# Fitting an antibody to a D-alanyl carrier protein

The surface this antibody Fv covers is mostly helical, a patch of hydrophobic side chains bordered by acidic ones. It belongs to a D-alanyl carrier protein from Clostridia.

Target sequence: MREQIFDILEKICEDDIVRSNPDIDLFESDLMDSLGFAELLADIEDDLGILVAPSEVDRSTFNTPNRIVAYLETRSAS

Starting binder: VH: QVQLVQSGAEVKKPGASVKVSCKAFGYTSTNDFVHWVRQAPGQGLEWVGWIYFSGRIKNYAQKFQGRVTMTRDTSISTAYMELSRLRSDDTAVYYCAREYRLGKRYSRVNYWGQGTMVTVSS VL: DIQMTQSPSSVSASVGDRVTIACRASQSIRSLFNWYQQRPGKAPQLLIYAGSNRQSGVPSRFSGSGSGTDFTLTINSLQPEDFATYYCQQQDGLLYTFGGGTKLEIK

Folding the sequences together gives this model.
Amino acid sequence: MREQIFDILEKICEDDIVRSNPDIDLFESDLMDSLGFAELLADIEDDLGILVAPSEVDRSTFNTPNRIVAYLETRSAS
Amino acid sequence: QVQLVQSGAEVKKPGASVKVSCKAFGYTSTNDFVHWVRQAPGQGLEWVGWIYFSGRIKNYAQKFQGRVTMTRDTSISTAYMELSRLRSDDTAVYYCAREYRLGKRYSRVNYWGQGTMVTVSS
Amino acid sequence: DIQMTQSPSSVSASVGDRVTIACRASQSIRSLFNWYQQRPGKAPQLLIYAGSNRQSGVPSRFSGSGSGTDFTLTINSLQPEDFATYYCQQQDGLLYTFGGGTKLEIK
Repeated sequence: MREQIFDILEKICEDDIVRSNPDIDLFESDLMDSLGFAELLADIEDDLGILVAPSEVDRSTFNTPNRIVAYLETRSAS
Repeated sequence: QVQLVQSGAEVKKPGASVKVSCKAFGYTSTNDFVHWVRQAPGQGLEWVGWIYFSGRIKNYAQKFQGRVTMTRDTSISTAYMELSRLRSDDTAVYYCAREYRLGKRYSRVNYWGQGTMVTVSS
Repeated sequence: DIQMTQSPSSVSASVGDRVTIACRASQSIRSLFNWYQQRPGKAPQLLIYAGSNRQSGVPSRFSGSGSGTDFTLTINSLQPEDFATYYCQQQDGLLYTFGGGTKLEIK
């Protein structure tokens, strides 16, 4: 799961810093905008089968690669 | 040239629903949002929400959660906003607008529909 | 939600004047910040996107600047067609918020 999420993030952000610094804030660093975020949620559904609505997450939950992985791991464990 | 054409004005009673359409011309829907923004008479702009081109990913302003539904039909290049349980303070012009990115970095809300007046009165 | 406080709410000015319109965000935001012009009876039109970039067709007399919580739109050498209402707008990745608007009127 972690590797799949990092592959998606690297593709969308077009920067491998998402792997080398997985605590980087994707929005504050200008790596992710609103369209990038919508693409992320669509790719998570397509690749991992997990539907995450924008309304169920916020910047404190989905703002770094590590936080995204942590959230998705809780969704897949149930 | 890109153009967004909205459905015509609507008059509704309190408690009813309204569905406004927004048809796109001059581009193929790809990796974009359609936004809905309203403006009550004499007032400022209020963001209602956006729908991603896939039709599955959407986000609404908290004020409209539970009352608004946004959909897209890409086969006819049309987005829709439905607002239910209407009340008099929903009287406004409703605009659709497209947010689109060229290249890597910056998206922008660049093209706006002409607006649809929705009047809610008893 | 991030609140946008726009000031002034209205301003009277003459052709040729320099006008500055301000927006303040309730918390620090980055360059995800836009300005729109709305003429009476018309839909809004994009002027400035991503803090300081002019949209195609927007005259060079319009400029945007600022960072953090404080952002400005400046109109140098005001023209008759510039009398309109101006809105700032931010996005925090998920949500979009407009300022209250600034009506620019001819003196």

Every structure and binding outcome here is computed, not measured at the bench.

Binder residues carry H: (heavy) or L: (light), target residues have no prefix, and numbering is sequential along each chain. Each design modifies the template, the best design so far, and its changes carry forward only if it improves on it.

## The heavy chain over the helical face

H:R56 forms salt bridges with E45 and D46, while H:D32 grazes L35 and H:R105 grazes D33. Should H:D32M, H:R56F and H:R105H together weaken binding?

Result: Yes, predicted binding is far worse. No reliable pose emerges. The lost salt bridges may matter, but any of the changes could be responsible.

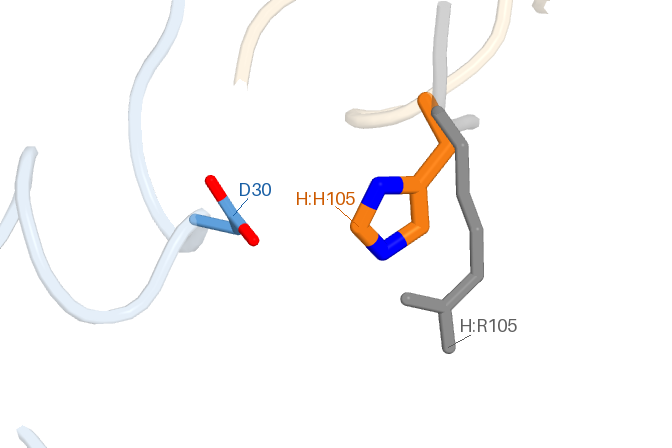
H:R105H near D30, with the old side chain gray, the new one orange and the target blue. These views use one predicted model apiece and draw its polar contacts as dashes; the text follows the consensus of the predictions, so the two can differ.

H:Y52 rests on L35, A38 and E39, and L:L94 on F37 and P54. Would H:Y52N with L:L94N disrupt binding?

Result: Yes, severely, in the prediction. The binder finds no convincing position, plausibly because small, polar asparagines cover hydrophobic surface poorly.

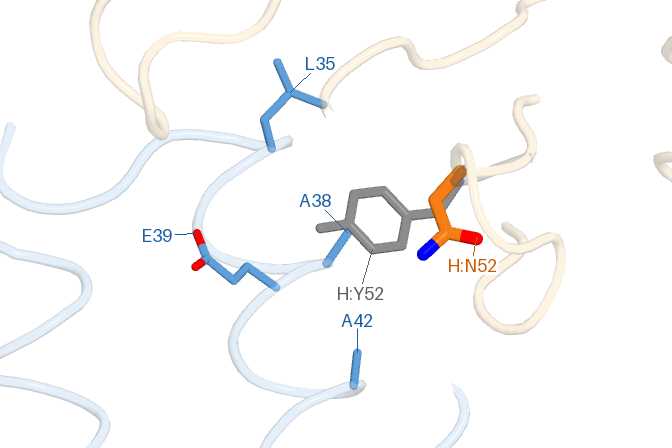
H:Y52N, overlaid on the template's pose, beside L35, A38, E39 and A42.

How does H:D32W with H:Y52S rate, replacing the aspartate that skims L35 and that same tyrosine?

Result: It hurts predicted binding badly. The pose is again uncertain, and the two designs together suggest that H:52 needs its ring.

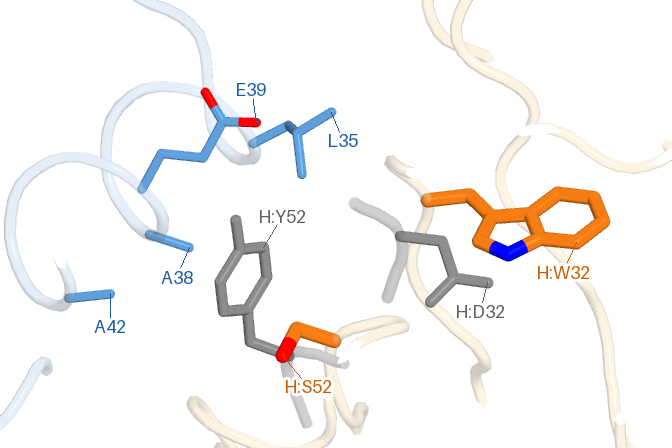
H:Y52S and H:D32W with L35, A38, E39 and A42.

## The acidic borders

H:R105 lies at the fringe of D33, and L:D92 just reaches R59. Is binding better or worse with H:R105H and L:D92Y?

Result: Better; predicted binding improves, and this becomes the template. The histidine stays peripheral, while L:Y92 lies against E28 and R59, hydrogen bonding to E28 and, through its backbone, to R59. Trading a negative charge near an acidic border for a ring probably helps, though neither change is tested alone.

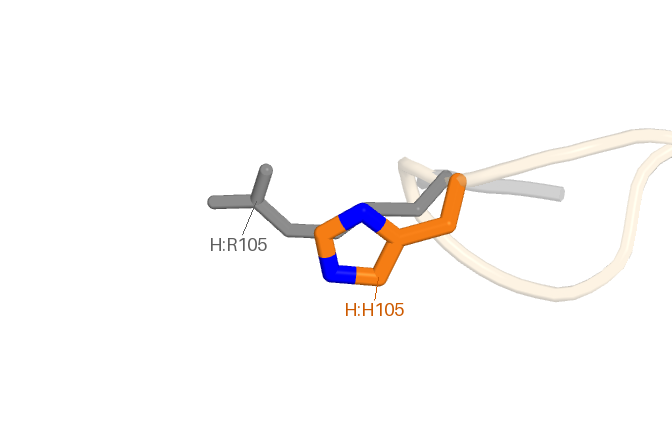
H:R105H, with no target residue near enough to draw.

H:R56 now pairs with E45, and H:E99 brushes L35. Should H:R56S with H:E99W bind worse than the template?

Result: Yes, it is predicted to be worse. The serine hydrogen bonds to E45, but the tryptophan gains little contact. The pose shifts, taking H:F33 and H:Y52 off L35, perhaps to accommodate the added bulk.

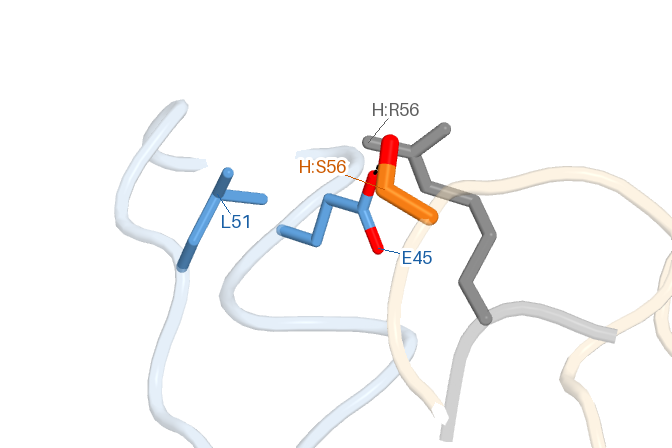
H:R56S beside E45 and L51.

H:V34 and H:F53 make no lasting target contact, while H:R56 has its E45 salt bridge. Would H:V34I, H:F53H and H:R56S disrupt binding?

Result: No, they enhance modelled binding, and all three join the template. H:S56 hydrogen bonds to E45, so the salt bridge appears dispensable. The other two stay off the target, and the contacts do not explain the gain.

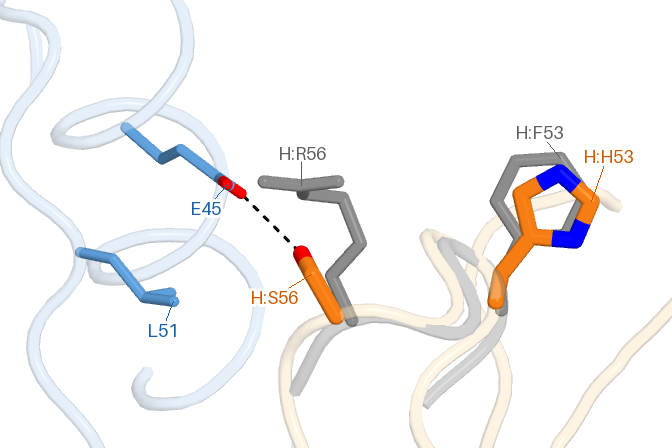
H:R56S and H:F53H with E45 and L51.

## Around S34 and L35

H:K58 only skims P54, as H:E99 does L35. Does H:K58T with H:E99W help, hurt or make no difference?

Result: It hurts, with a large predicted loss. No dependable pose is found, and suspicion falls on the recurring tryptophan.

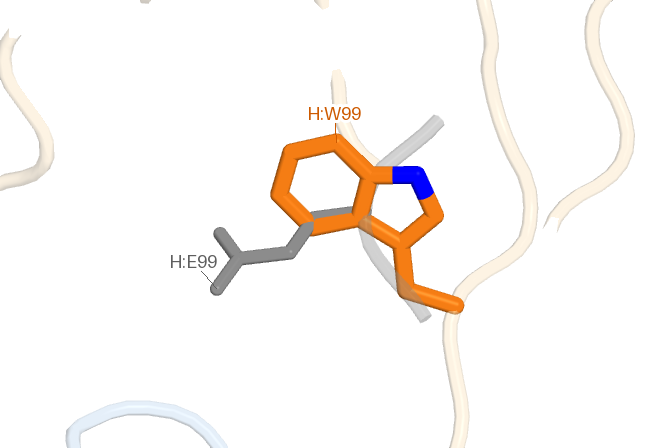
H:E99W, with no target residue within drawing range.

H:E99 and H:Y100 sit at the edge of L35, and L:Q91 at the edge of S34. Does a design with H:E99W, H:Y100A and L:Q91N bind the target better or worse than the template?

Result: Much worse; computed binding drops. The binder cannot be placed with confidence. These residues may shape the loops despite hardly meeting the target.

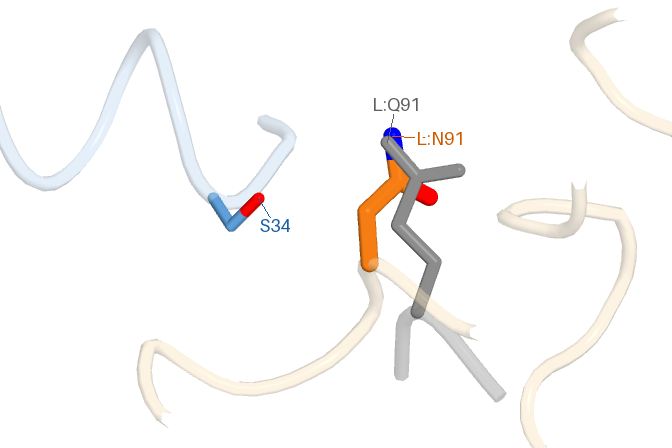
L:Q91N next to S34.

H:R101 forms a salt bridge with D33 and leans on L35, which H:E99 and H:Y100 merely graze. Should H:E99W, H:Y100A and H:R101P weaken binding?

Result: Yes, the prediction is far worse than the template's. The pose is unresolved. Proline removes a useful-looking charge and constrains the backbone, but its companions already fare badly without it.

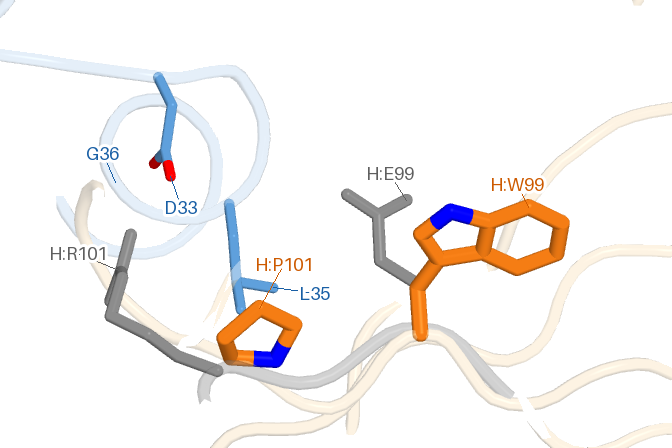
H:R101P and H:E99W, overlaid on the template's pose, with D33, L35 and G36.

Would just H:E99W and L:Q91N, at those glancing contacts with L35 and S34, disrupt binding?

Result: Yes, predicted binding is heavily disrupted. The L:N91 backbone hydrogen bonds to S34, but the binder shifts, pulling H:F33 from S34 and H:Y52 from L35 and A38. New salt bridges to D33 and E39 apparently cannot replace that aromatic packing.

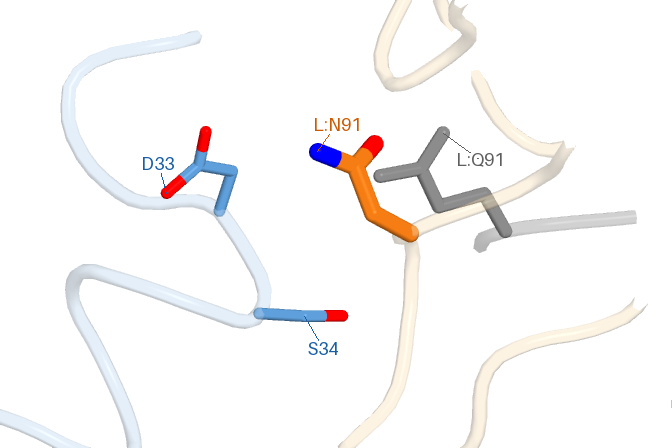
L:Q91N with D33 and S34.

## The stretch from P54 to R59

H:N59 rests on P54, while L:Y92 engages E28 and R59. Is H:N59L with L:Y92E better or worse?

Result: Neither; predicted binding is about the same, so the template stays. Leucine covers P54 and S55. Glutamate keeps the backbone bond to R59 but loses E28 and approaches the like-charged D30. Gains and losses may cancel.

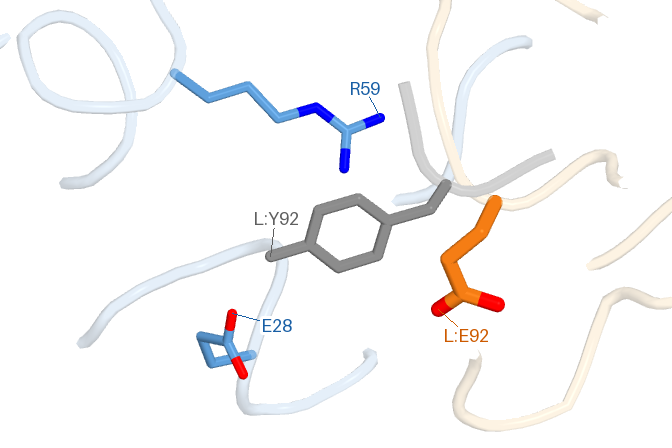
L:Y92E with E28 and R59.

H:S56 hydrogen bonds to E45, H:N59 meets P54, and L:Q91 grazes S34. Should H:S56K, H:N59W and L:Q91N bind worse?

Result: Yes, far worse in the model. Tryptophan reaches P54 and S55, asparagine stays marginal, and lysine loses the E45 bond without forming a salt bridge. That loss may contribute, although L:Q91N also recurs in poor designs.

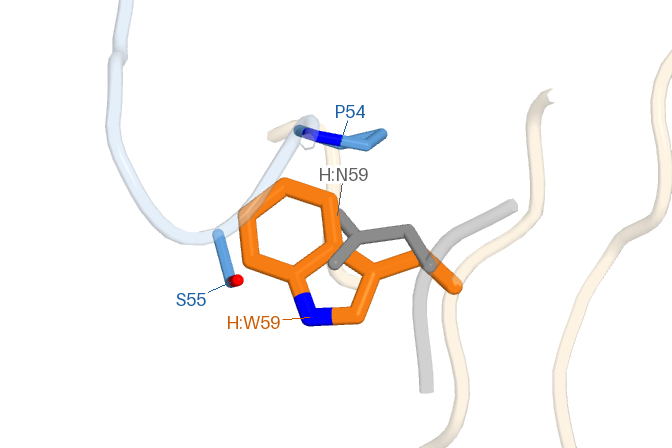
H:N59W against P54 and S55.

## The aromatic centre

H:Y52 spans L35, A38, E39 and A42, H:S107 touches L35, and L:G93 skims S34 and R59. Would H:Y52F, H:S107L and L:G93L disrupt binding?

Result: No, computed binding looks undisturbed, and the template is retained. Phenylalanine keeps the tyrosine's contacts, suggesting that the ring matters more than the hydroxyl. H:L107 covers D33 through L35 and L:L93 meets F27 and R59, without net benefit.

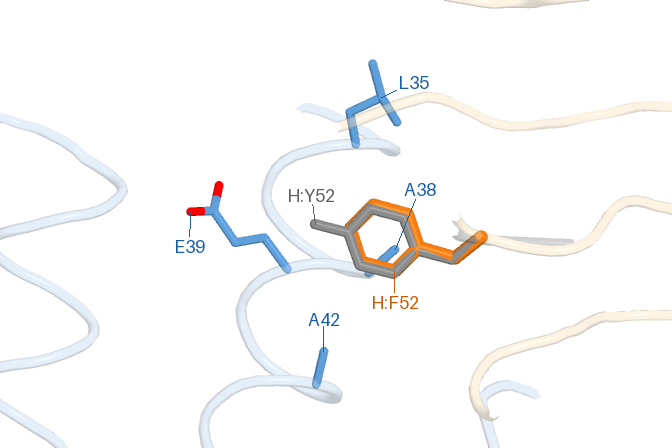
H:Y52F over L35, A38, E39 and A42.

H:N31 hydrogen bonds to E39, and H:F33 sits on S34, L35 and A38. How does H:N31G with H:F33W rate?

Result: It hurts predicted binding greatly. Glycine lets go of E39, and tryptophan keeps L35 and A38 but loses S34. The missing bond, an oversized ring or both could be the cause.

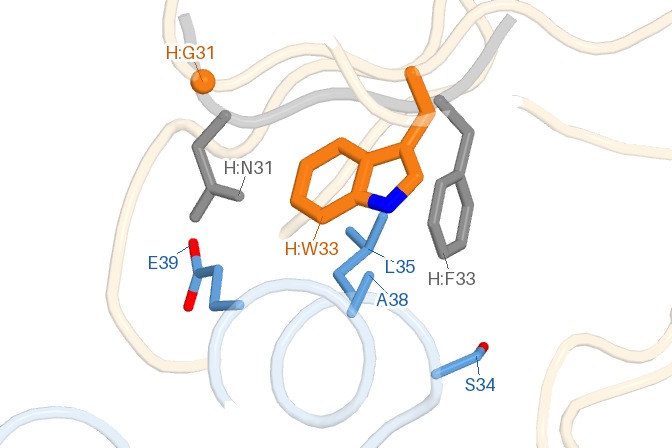
H:F33W and H:N31G with S34, L35, A38 and E39.

## The flanks at E28 and E45

L:R30 pairs with E28 and D30 and bonds to the F27 backbone, L:Y96 rests on S34, and H:Y100 brushes L35. Is binding better or worse with H:Y100A, L:R30Y and L:Y96E?

Result: Worse; expected binding drops. L:Y30 retains only packing against E28, L:E96 scarcely reaches S34, and H:A100 stays peripheral. L:Y92 also loses its E28 bond. Removing a positive charge and adding a negative one probably suits this acidic surface poorly.

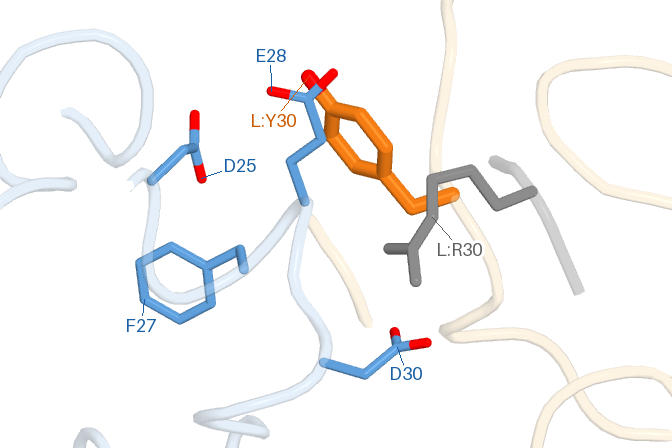
L:R30Y among D25, F27, E28 and D30.

H:S56 bonds to E45, H:S107 contacts L35, and L:G93 lightly meets S34 and R59. Should H:S56N, H:S107R and L:G93S weaken binding?

Result: Yes, by a large predicted margin. Asparagine keeps an E45 bond, serine grazes R59, and arginine exchanges L35 for a salt bridge with D33. Uncovering L35 may cost something, but the contacts hardly explain so large a drop.

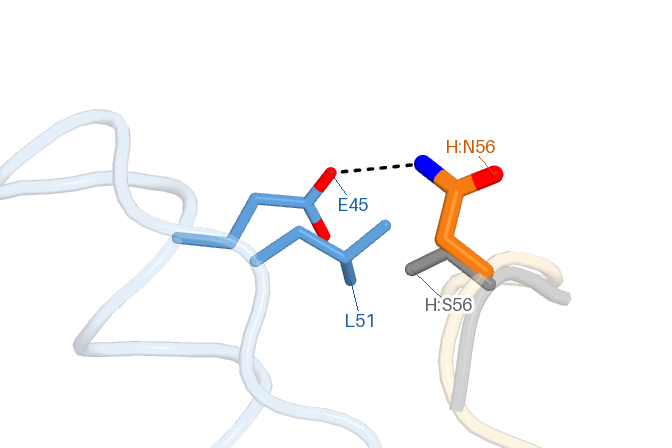
H:S56N beside E45 and L51.

H:I57 nestles among A38, L41, A42 and P54, H:N59 touches P54, and L:Y92 holds E28 and R59. Would H:I57Y, H:N59D and L:Y92F disrupt binding?

Result: Yes, modelled binding falls steeply. H:Y57 reaches L51 and hydrogen bonds to E45 and the L41 backbone, but leaves A38. H:D59 and L:F92 make no lasting contact, H:W50 loses P54, and H:S56 loses its E45 bond. These scattered losses seem to outweigh the new bonds.

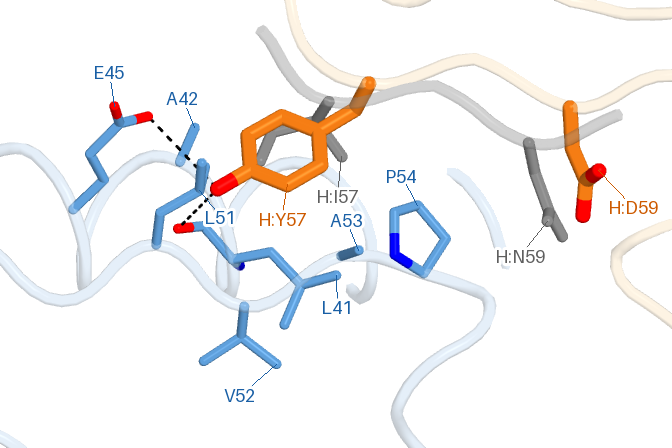
H:I57Y and H:N59D with target residues including L41, A42, E45, L51 and P54.

## The whole interface

The best design carries H:V34I, H:F53H, H:R56S, H:R105H and L:D92Y. It is predicted to bind far better than the start, with a confidently modelled interface.

Final binder: VH: QVQLVQSGAEVKKPGASVKVSCKAFGYTSTNDFIHWVRQAPGQGLEWVGWIYHSGSIKNYAQKFQGRVTMTRDTSISTAYMELSRLRSDDTAVYYCAREYRLGKHYSRVNYWGQGTMVTVSS VL: DIQMTQSPSSVSASVGDRVTIACRASQSIRSLFNWYQQRPGKAPQLLIYAGSNRQSGVPSRFSGSGSGTDFTLTINSLQPEDFATYYCQQQYGLLYTFGGGTKLEIK

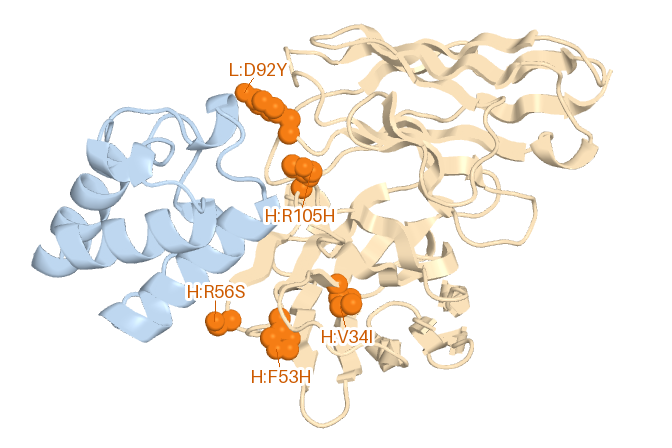
The final complex, with the target pale blue, the binder pale orange and the changed side chains as orange spheres.

The predictions favor aromatic and aliphatic cover over the target's hydrophobic centre. H:F33, H:W50, H:Y52 and H:I57 together cover L35, A38, A42 and P54, while L:L94 and L:Y96 cover the S34 and F37 side. Tyrosine or phenylalanine appears to suit H:52.

At the borders, they favor arginines at H:101 and L:30 facing D33, E28 and D30, and small hydrogen-bonding residues at H:31 and H:56 facing E39 and E45. Tyrosine fits L:92, although glutamate is tolerated alongside H:N59L.

They disfavor designs with small polar residues at H:52, larger side chains at H:33 or H:57, or the recurring H:E99W, H:Y100A and L:Q91N. None of these is tested alone, so each warning is an inference. Overall, the predictions favor preserving the central packing over adding salt bridges at its expense.